# Designing an antibody Fv against a colicin

An asparagine on a strand of this colicin from Pseudomonadota sits between a lysine and a pair of valines, in a site that also takes in neighbouring strands, loops and one face of a helix. Every structure and outcome here is computed, and none is measured.

Target sequence: MKKLPDWLYIWIVKALLGEIYPSIRAIAVGFNAERTLILRYYLDREMEESDRESIDDVIANILANTSSNDEIKNVVDEVFFDLRSFKDLEPLDGFVYLRKEIK

Starting Fv: VH: EVQLVQSGAEVKKPGASVKVSCKASGYTGRYLLMHWVRQAPGQGLEWIGGILPKIGRTFYRRKFQGRVTMTADTSTSTVYMELSSLRSEDTAVYYCARLYVESGDEAYYWGQGTLVTVSS VL: DVQVTQSPSSLSASVGDRVTITCRSSQSLYDSYFGNVLSWYLHKPGKAPQLLIYEASTRASGVPDRFSGSGSGTDFTLTISSLQPEDFATYYCQQSYTDVWTFGQGTKVEIK

The predicted pose of the binder on its target:
């Protein structure tokens, strides 16, 4: 199983501070050789404009931490309304957030 | 489907500048790098640089630093590449290219190319 | 910058031939996380370049299985197992290991 580089995982976790809200079920991350970060949100409701604004803030915080050795060149944000069990959600290179599910 | 449509052919004198545009139809890649690559007649492909349109971050090959400027207008989904102090060796077809990523697939979409001719 | 050098510069071949093109890098393109960060492109006059192989050996979507890539570190190979009429083109290797992309000088595959 491919793991995110520790430097990237840390940057993402820091960028998510203050940007996690109840509707987010999970956030999955992919990172490839083109230095493309795939940031995938799984919500428990349809996407709203405020979700886009939050994701933009997260991406801005992630990109602010670039250096010559750790540069991110592309970010693809994906947002899905998805109520399936976490085992059925695509984790990409790993989840960086999982909501505690009740029920 | 993404299409990249470039501006038309240009003829320039040595010492002038040229600005080539690249418009993405259905442009949803706010944070996708738009690359510029050229091919001179009888020569191979040469990467010039790229721009991340939403934040304006640019990456230029050292050979072109000081002569190239890339800009973006996100309201029209258009990026621009301007090359100044043109020489005859800048005669080439200039392409824009953008990464396409779909659930584990990688590909590049390329514009149709823009011929820039620099002649006295 | 990292230089990549192709061999041969050109070759003549017939439909059905096996074609091998090599690419040598001035430094290792191996990354412990990404593997070998080398791509192969096909380019025909009047058309945009087409990605064939990325990460040294992974075929891009829609690319026929007659195209294969191999190699590691500094030495890489593109193989076309049975050349087809549409394969007469110029082929480029390209490194994206560094922040600056570089292309090989190209290999023109011509009909014999």
């Amino acid at each position: 199983m491919k793991k995110l580089p520790d430097w990237l995982y840390i940057w993402i976790v820091k960028a998510l501070l203050g940007e996690i809200y109840p509707s987010i079920r999970a956030i999955a991350v992919g990172f490839n050789a083109e230095r493309t970060l795939i940031l995938r949100y799984y919500l428990d409701r349809e996407m709203e404009e405020s979700d886009r604004e939050s994701i933009d803030d997260v991406i801005a915080n992630i990109l602010a931490n670039t250096s010559s050795n750790d540069e991110i060149k592309n970010v693809v944000d994906e947002v899905f309304f998805d109520l399936r069990s976490f085992k059925d959600l695509e984790p990409l290179d790993g989840f960086v957030y999982l909501r505690k599910e009740i029920k | 489907e993404v299409q990249l449509v470039q501006s038309g052919a240009e003829v320039k004198k040595p010492g002038a500048s040229v600005k080539v545009s690249c418009k993405a139809s259905g442009y949803t890649g706010r944070y996708l790098l738009m690359h510029w690559v050229r091919q001179a007649p009888g020569q191979g492909l040469e990467w010039i640089g790229g721009i991340l349109p939403k934040i304006g971050r640019t990456f230029y090959r050292r050979k072109f630093q000081g002569r190239v400027t890339m800009t973006a207008d996100t309201s029209t989904s258009t990026v621009y590449m301007e090359l100044s102090s043109l020489r005859s060796e800048d005669t080439a077809v200039y392409y824009c290219a953008r990464l396409y990523v779909e659930s584990g697939d990688e590909a590049y979409y390329w514009g149709q190319g823009t011929l820039v001719t620099v002649s006295s | 910058d990292v230089q990549v050098t192709q061999s041969p510069s050109s070759l003549s071949a017939s439909v059905g031939d096996r074609v091998t093109i090599t690419c040598r890098s001035s430094q290792s393109l191996y990354d412990s996380y990404f593997g070998n960060v080398l791509s192969w492109y096909l380019h025909k006059p009047g058309k945009a370049p087409q990605l064939l192989i990325y990460e040294a050996s992974t075929r891009a979507s829609g690319v026929p299985d007659r195209f294969s890539g191999s190699g590691s570190g500094t030495d890489f190979t593109l193989t076309i197992s049975s050349l087809q009429p549409e394969d007469f083109a110029t082929y480029y290797c390209q490194q994206s290991y560094t922040d600056v992309w570089t292309f090989g000088q190209g290999t023109k595959v011509e009909i014999k």

H: and L: mark the binder's heavy and light chains, and target residues have no prefix. Numbering is sequential along each chain. Each trial is compared with the parent sequence, the best design up to that point.

## Trial 1

Does H:L99->T tend to improve or spoil predicted binding? It tends to spoil it, and is dropped. The CDR-H3 leucine rests against T36 on a target strand. The variant cannot be placed reliably, so it is only an inference that threonine is too short to fill that space.

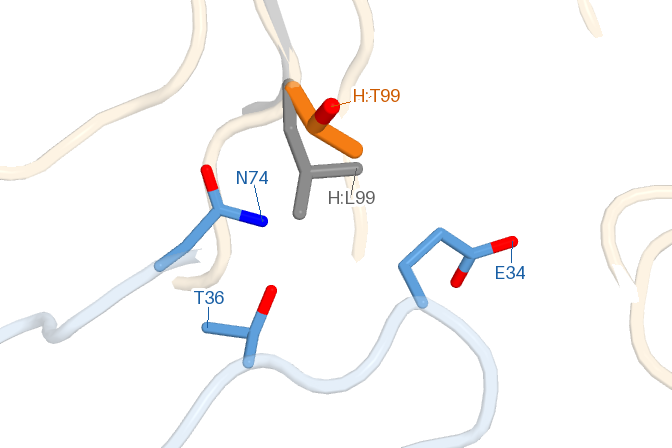
H:L99->T near E34, T36 and N74, with the old side chain gray, the new one orange and target residues blue. In every panel, a dashed line is a polar contact in that particular model; the text follows the consensus of the predictions, so the two can differ.

## Trial 2

Good or bad for predicted binding: L:T98->D with L:W101->R? Neither, so the parent stays. In CDR-L3, the arginine forms a salt bridge with E34 and the aspartate gains a backbone hydrogen bond to K73. L:Y97 loses its backbone bond to R35, perhaps offsetting the gains.

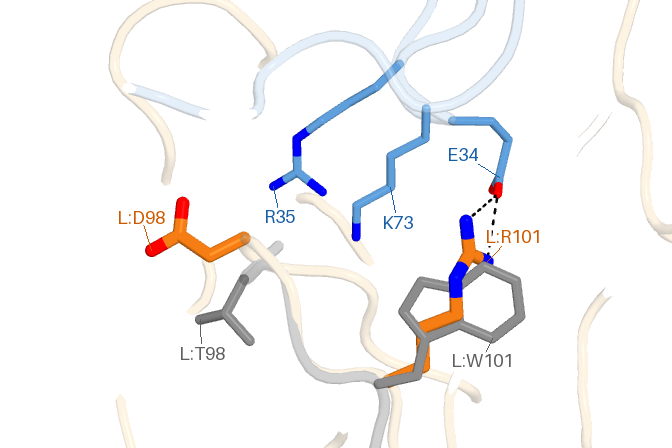
L:T98->D and L:W101->R with E34, R35 and K73.

## Trial 3

Is H:L33->E with L:V37->L predicted to improve on the parent sequence? No, it is roughly equal and is not kept. The CDR-H1 glutamate preserves leucine's contact with K73 and backbone bond to N74, which needs no particular side chain. In CDR-L1, leucine meets A33 as valine does.

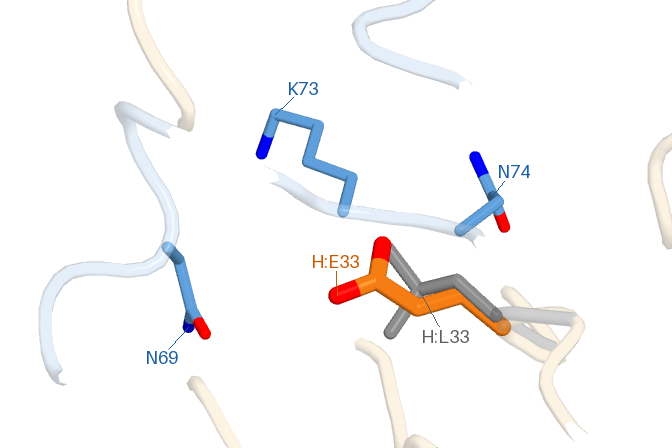
H:L33->E with N69, K73 and N74.

## Trial 4

Do H:L33->Y, L:F34->S and L:D99->Q reduce affinity? No, predicted affinity seems steady, and the parent stands. The tyrosine keeps leucine's contacts. The CDR-L1 serine gives up F31 and N32 but hydrogen-bonds to the A33 backbone. In CDR-L3, glutamine shifts to N69 and D70, losing the R35 salt bridge, while L:D31 forms one that may compensate.

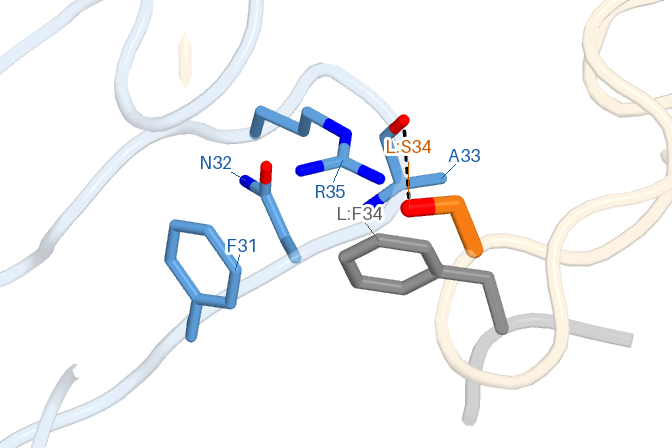
L:F34->S with F31, N32, A33 and R35.

## Trial 5

In which direction do H:G29->R and H:E106->Y push predicted binding? Upward, and both enter the parent sequence. The CDR-H1 arginine finds no consistent partner here, while the CDR-H3 tyrosine trades a hydrogen bond to N32 for glancing contact with N32 and E34. These contacts do not explain the gain.

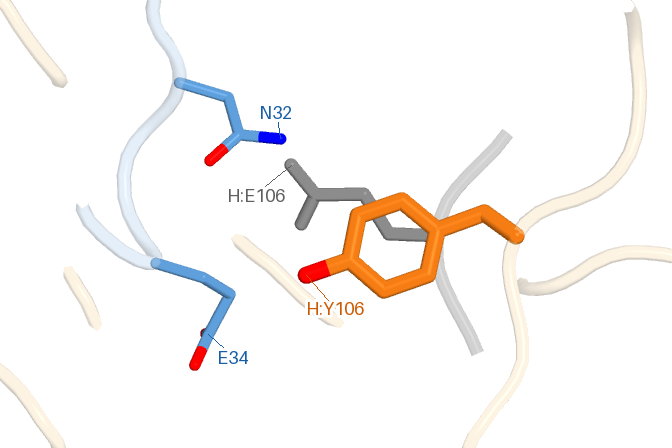
H:E106->Y with N32 and E34.

## Trial 6

Do H:R57->M, L:G35->I and L:D99->L tend to improve or spoil modelled binding? They tend to spoil it, and are discarded. Methionine removes CDR-H2's hydrogen bond to T66, leucine swaps a backbone bond to K73 for packing against D70 and K73, and the CDR-L1 isoleucine makes no lasting contact. The lost polar bonds may be responsible.

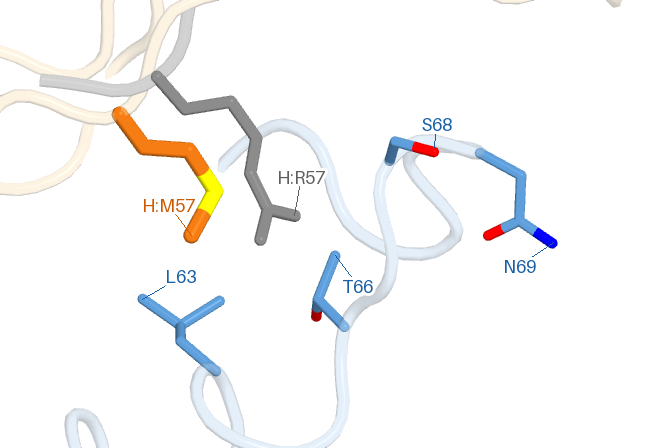
H:R57->M with L63, T66, S68 and N69.

## Trial 7

Good or bad for predicted binding: H:L99->A with L:S32->K? Very bad, so neither is kept. In the parent, the leucine meets T36 and the CDR-L1 serine has no regular partner. The variant's position is uncertain, but shortening H:L99 is a plausible cause, as in trial 1.

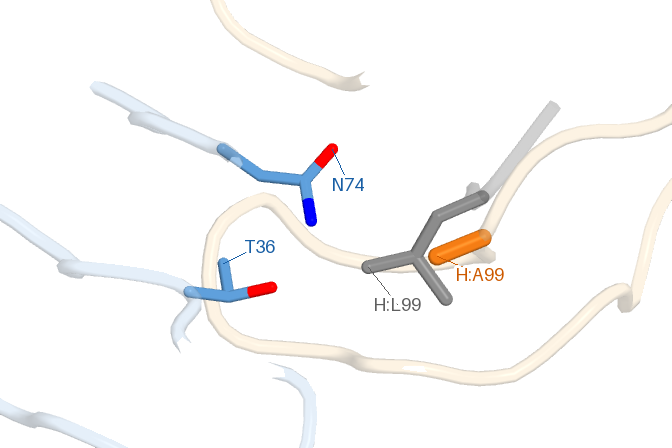
H:L99->A laid onto the parent's pose, with T36 and N74.

## Trial 8

Is L:T58->N predicted to improve on the parent sequence? Yes, and it is carried forward. Neither residue at this CDR-L2 position engages the target consistently, and L:V37 loses touch with A33, so the contacts leave the improvement unexplained.

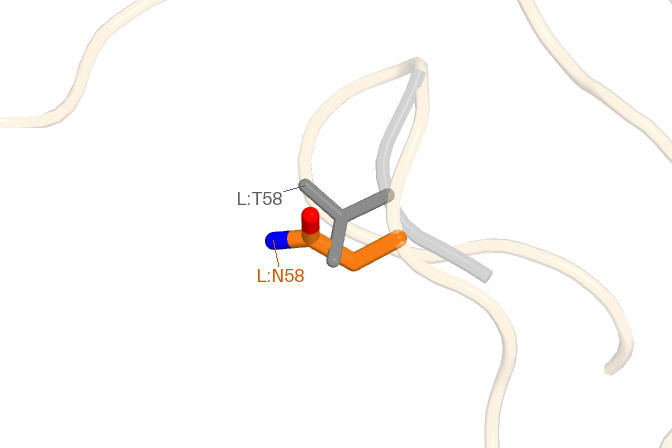
L:T58->N, with no target residue close enough to draw.

## Trial 9

Do H:Y106->E and L:S96->Y reduce affinity? Yes, predicted affinity falls sharply, and the parent stays. Glutamate recovers its bond to N32. The CDR-L3 tyrosine lies against A33 and E34 without serine's hydrogen bond to E34, and the bonds from L:Y33 to D93 and L:E55 to A33 disappear. The ring may crowd this target loop, though reversing an accepted mutation could also contribute.

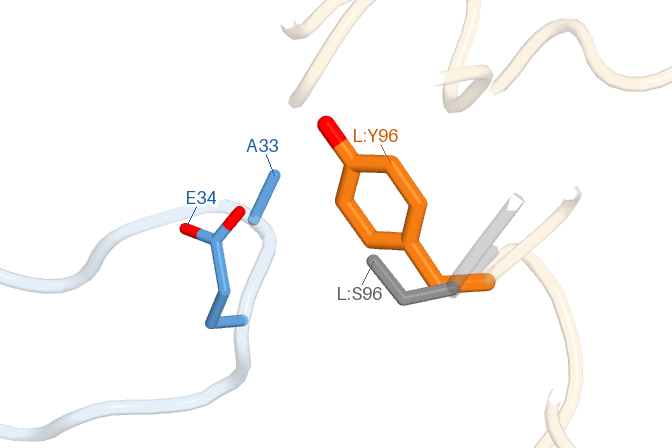
L:S96->Y with A33 and E34.

## Trial 10

In which direction do H:L33->V, H:A107->T and L:A56->V push computed binding? Upward, and all three join the parent sequence. H:V33 keeps the K73 contact and N74 backbone bond, while the other positions, in CDR-H3 and CDR-L2, remain without stable partners. No contact explains the gain, and no single mutation can take credit.

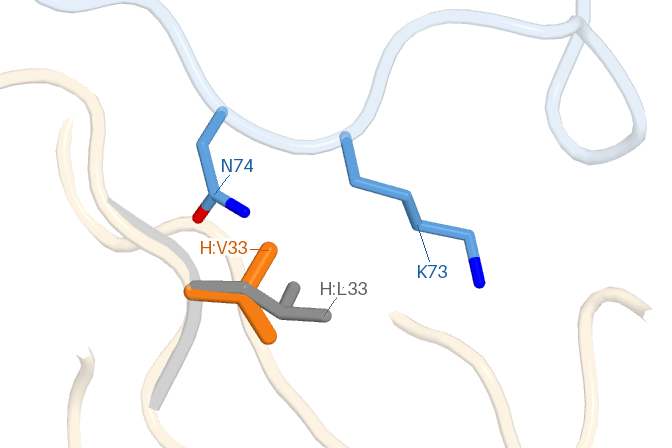
H:L33->V with K73 and N74.

## Trial 11

Does H:L32->Q tend to improve or spoil predicted binding? It spoils it badly, and is dropped. Glutamine still touches N74 and adds a hydrogen bond to the V75 backbone, but H:R30 loses its salt bridge with D56. A polar side chain here may unsettle CDR-H1, costing more than the new bond returns.

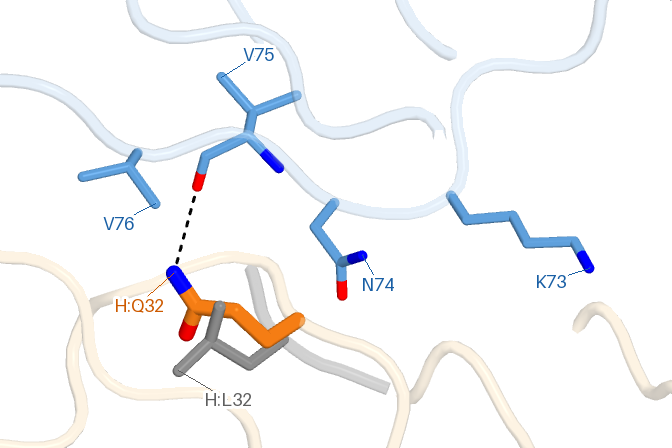
H:L32->Q with K73, N74, V75 and V76.

## Trial 12

Good or bad for predicted binding: H:R30->Y? Bad, so arginine stays. This CDR-H1 residue pairs with D56 on the helix despite the nearby positive charge of R52, whereas tyrosine holds on to neither. The salt bridge seems worth more than relief from that repulsion.

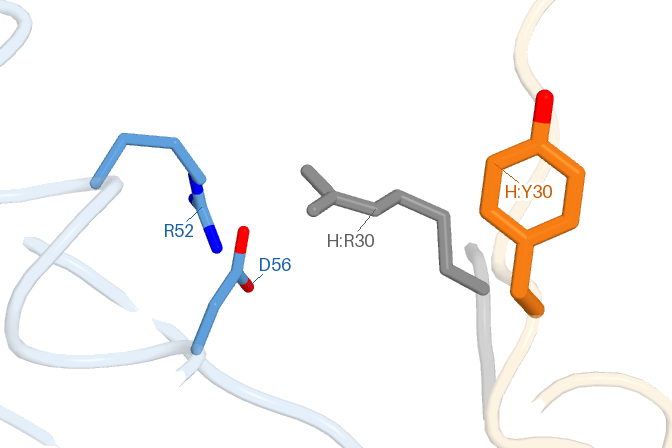
H:R30->Y with R52 and D56.

## Trial 13

Is H:L32->T with L:Y33->F predicted to improve on the parent sequence? No, it is a step backward and is not kept. Threonine still meets N74. In CDR-L1, phenylalanine covers the target's N-terminal loop and F31, but lacks tyrosine's hydrogen bonds to D93 and the F31 backbone. Either the missing hydroxyl or the smaller, polar H:T32 could matter.

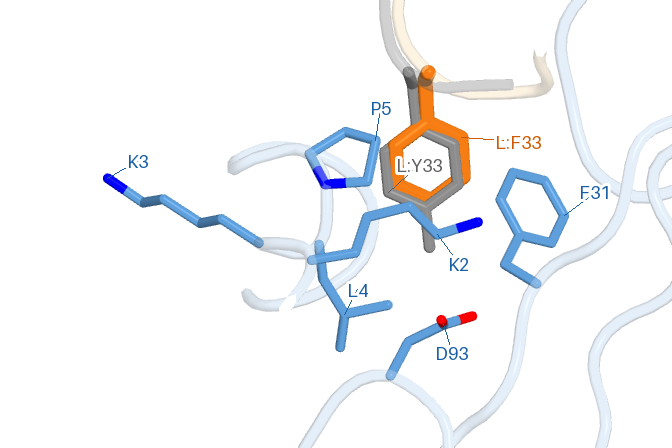
L:Y33->F with K2, K3, L4, P5, F31 and D93.

## Trial 14

Do H:Y31->W and H:R57->L reduce affinity? Yes, modelled affinity drops steeply, and the parent stands. The CDR-H1 tryptophan retains tyrosine's bonds to D56 and V75 and its packing against I59, L63 and V75, and also reaches A60. Leucine touches N69 but forfeits arginine's bonds to the L63 and T66 backbone. That loss would fit trial 6, although the larger ring may share the blame.

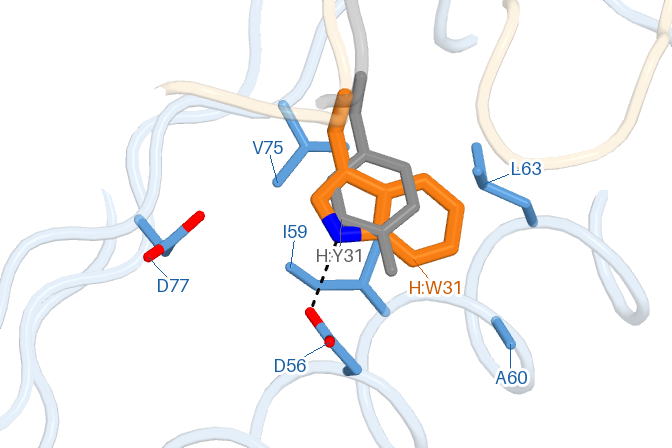
H:Y31->W with D56, I59, A60, L63, V75 and D77.

## Trial 15

In which direction do H:L32->E and L:Y97->K push predicted binding? Far downward, so both are discarded. Glutamate leaves N74 for V76, and the CDR-L3 lysine only grazes R35, losing the backbone bond. Placing a charge against a nonpolar valine, or a lysine near an arginine, may be costly.

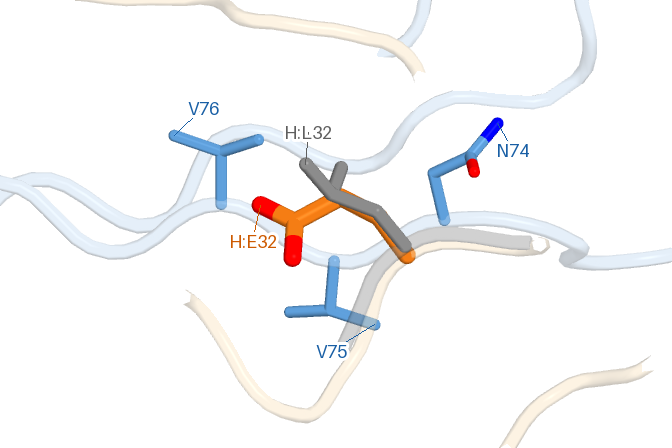
H:L32->E with N74, V75 and V76.

## Trial 16

Does L:Y33->P tend to improve or spoil computed binding? It tends to spoil it, so tyrosine remains. Proline merely brushes K2 and K3, giving up the packing against L4, P5 and F31 and the hydrogen bonds to F31 and D93. This patch appears to suit a ring with a polar tip.

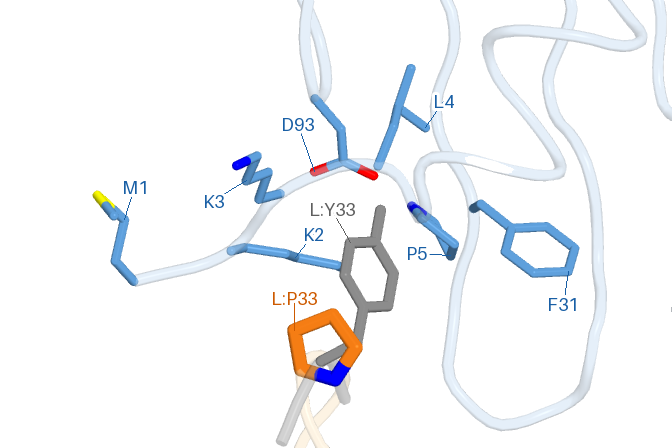
L:Y33->P with M1 through P5, F31 and D93.

## Trial 17

Good or bad for predicted binding: H:R57->G, L:Y33->A and L:V37->Y? Very bad, and none is kept. Glycine loses the bonds to L63 and T66, and alanine reaches only P5. The new tyrosine meets R35 instead of A33, while L:F34 loses N32 and A33. Losses on both chains probably add up.

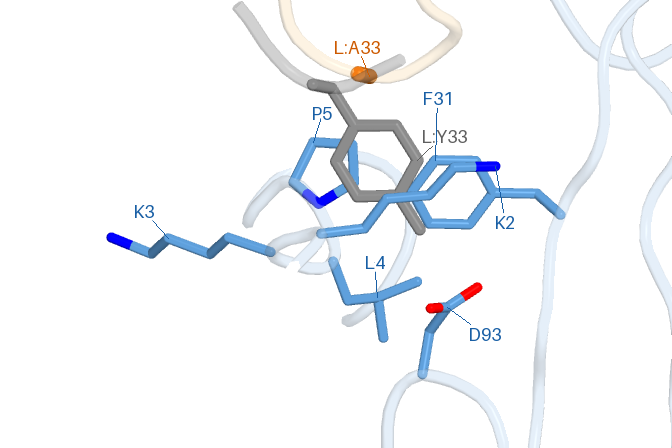
L:Y33->A with K2, K3, L4, P5, F31 and D93.

## The resulting design

Best sequence overall: VH: EVQLVQSGAEVKKPGASVKVSCKASGYTRRYLVMHWVRQAPGQGLEWIGGILPKIGRTFYRRKFQGRVTMTADTSTSTVYMELSSLRSEDTAVYYCARLYVESGDYTYYWGQGTLVTVSS VL: DVQVTQSPSSLSASVGDRVTITCRSSQSLYDSYFGNVLSWYLHKPGKAPQLLIYEVSNRASGVPDRFSGSGSGTDFTLTISSLQPEDFATYYCQQSYTDVWTFGQGTKVEIK

It carries H:G29->R, H:L33->V, H:E106->Y, H:A107->T, L:A56->V and L:T58->N. Its predicted binding is far better than that of the starting Fv, with moderate confidence in the modelled interface.

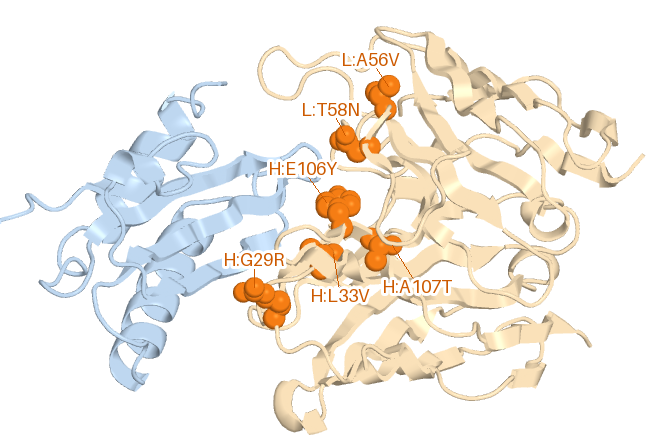
The final complex, with the target pale blue, the binder pale orange and side chains that differ from the start as orange spheres.

## What this target wants

Along the helix and the N74 strand, the predictions favor a positive H:R30 for D56 and a nonpolar H:L32 against N74, with H:Y31 spanning helix and strand. They favor a full-sized aliphatic H:L99 over T36. The backbone of L63 and T66 appears to suit a long hydrogen-bond donor such as H:R57, although that residue is never changed alone.

On the light chain, they favor L:Y33, with its ring against the N-terminal loop and its hydroxyl available to D93, and possibly a small, polar L:S96 beside E34. The position of H:V33, which bonds through its backbone, accepts varied side chains.

The predictions argue against shortening H:L99, making H:L32 polar, or removing the charge of H:R30 or the ring of L:Y33. They also caution against adding a hydrogen bond or salt bridge without checking what the neighbouring residues lose.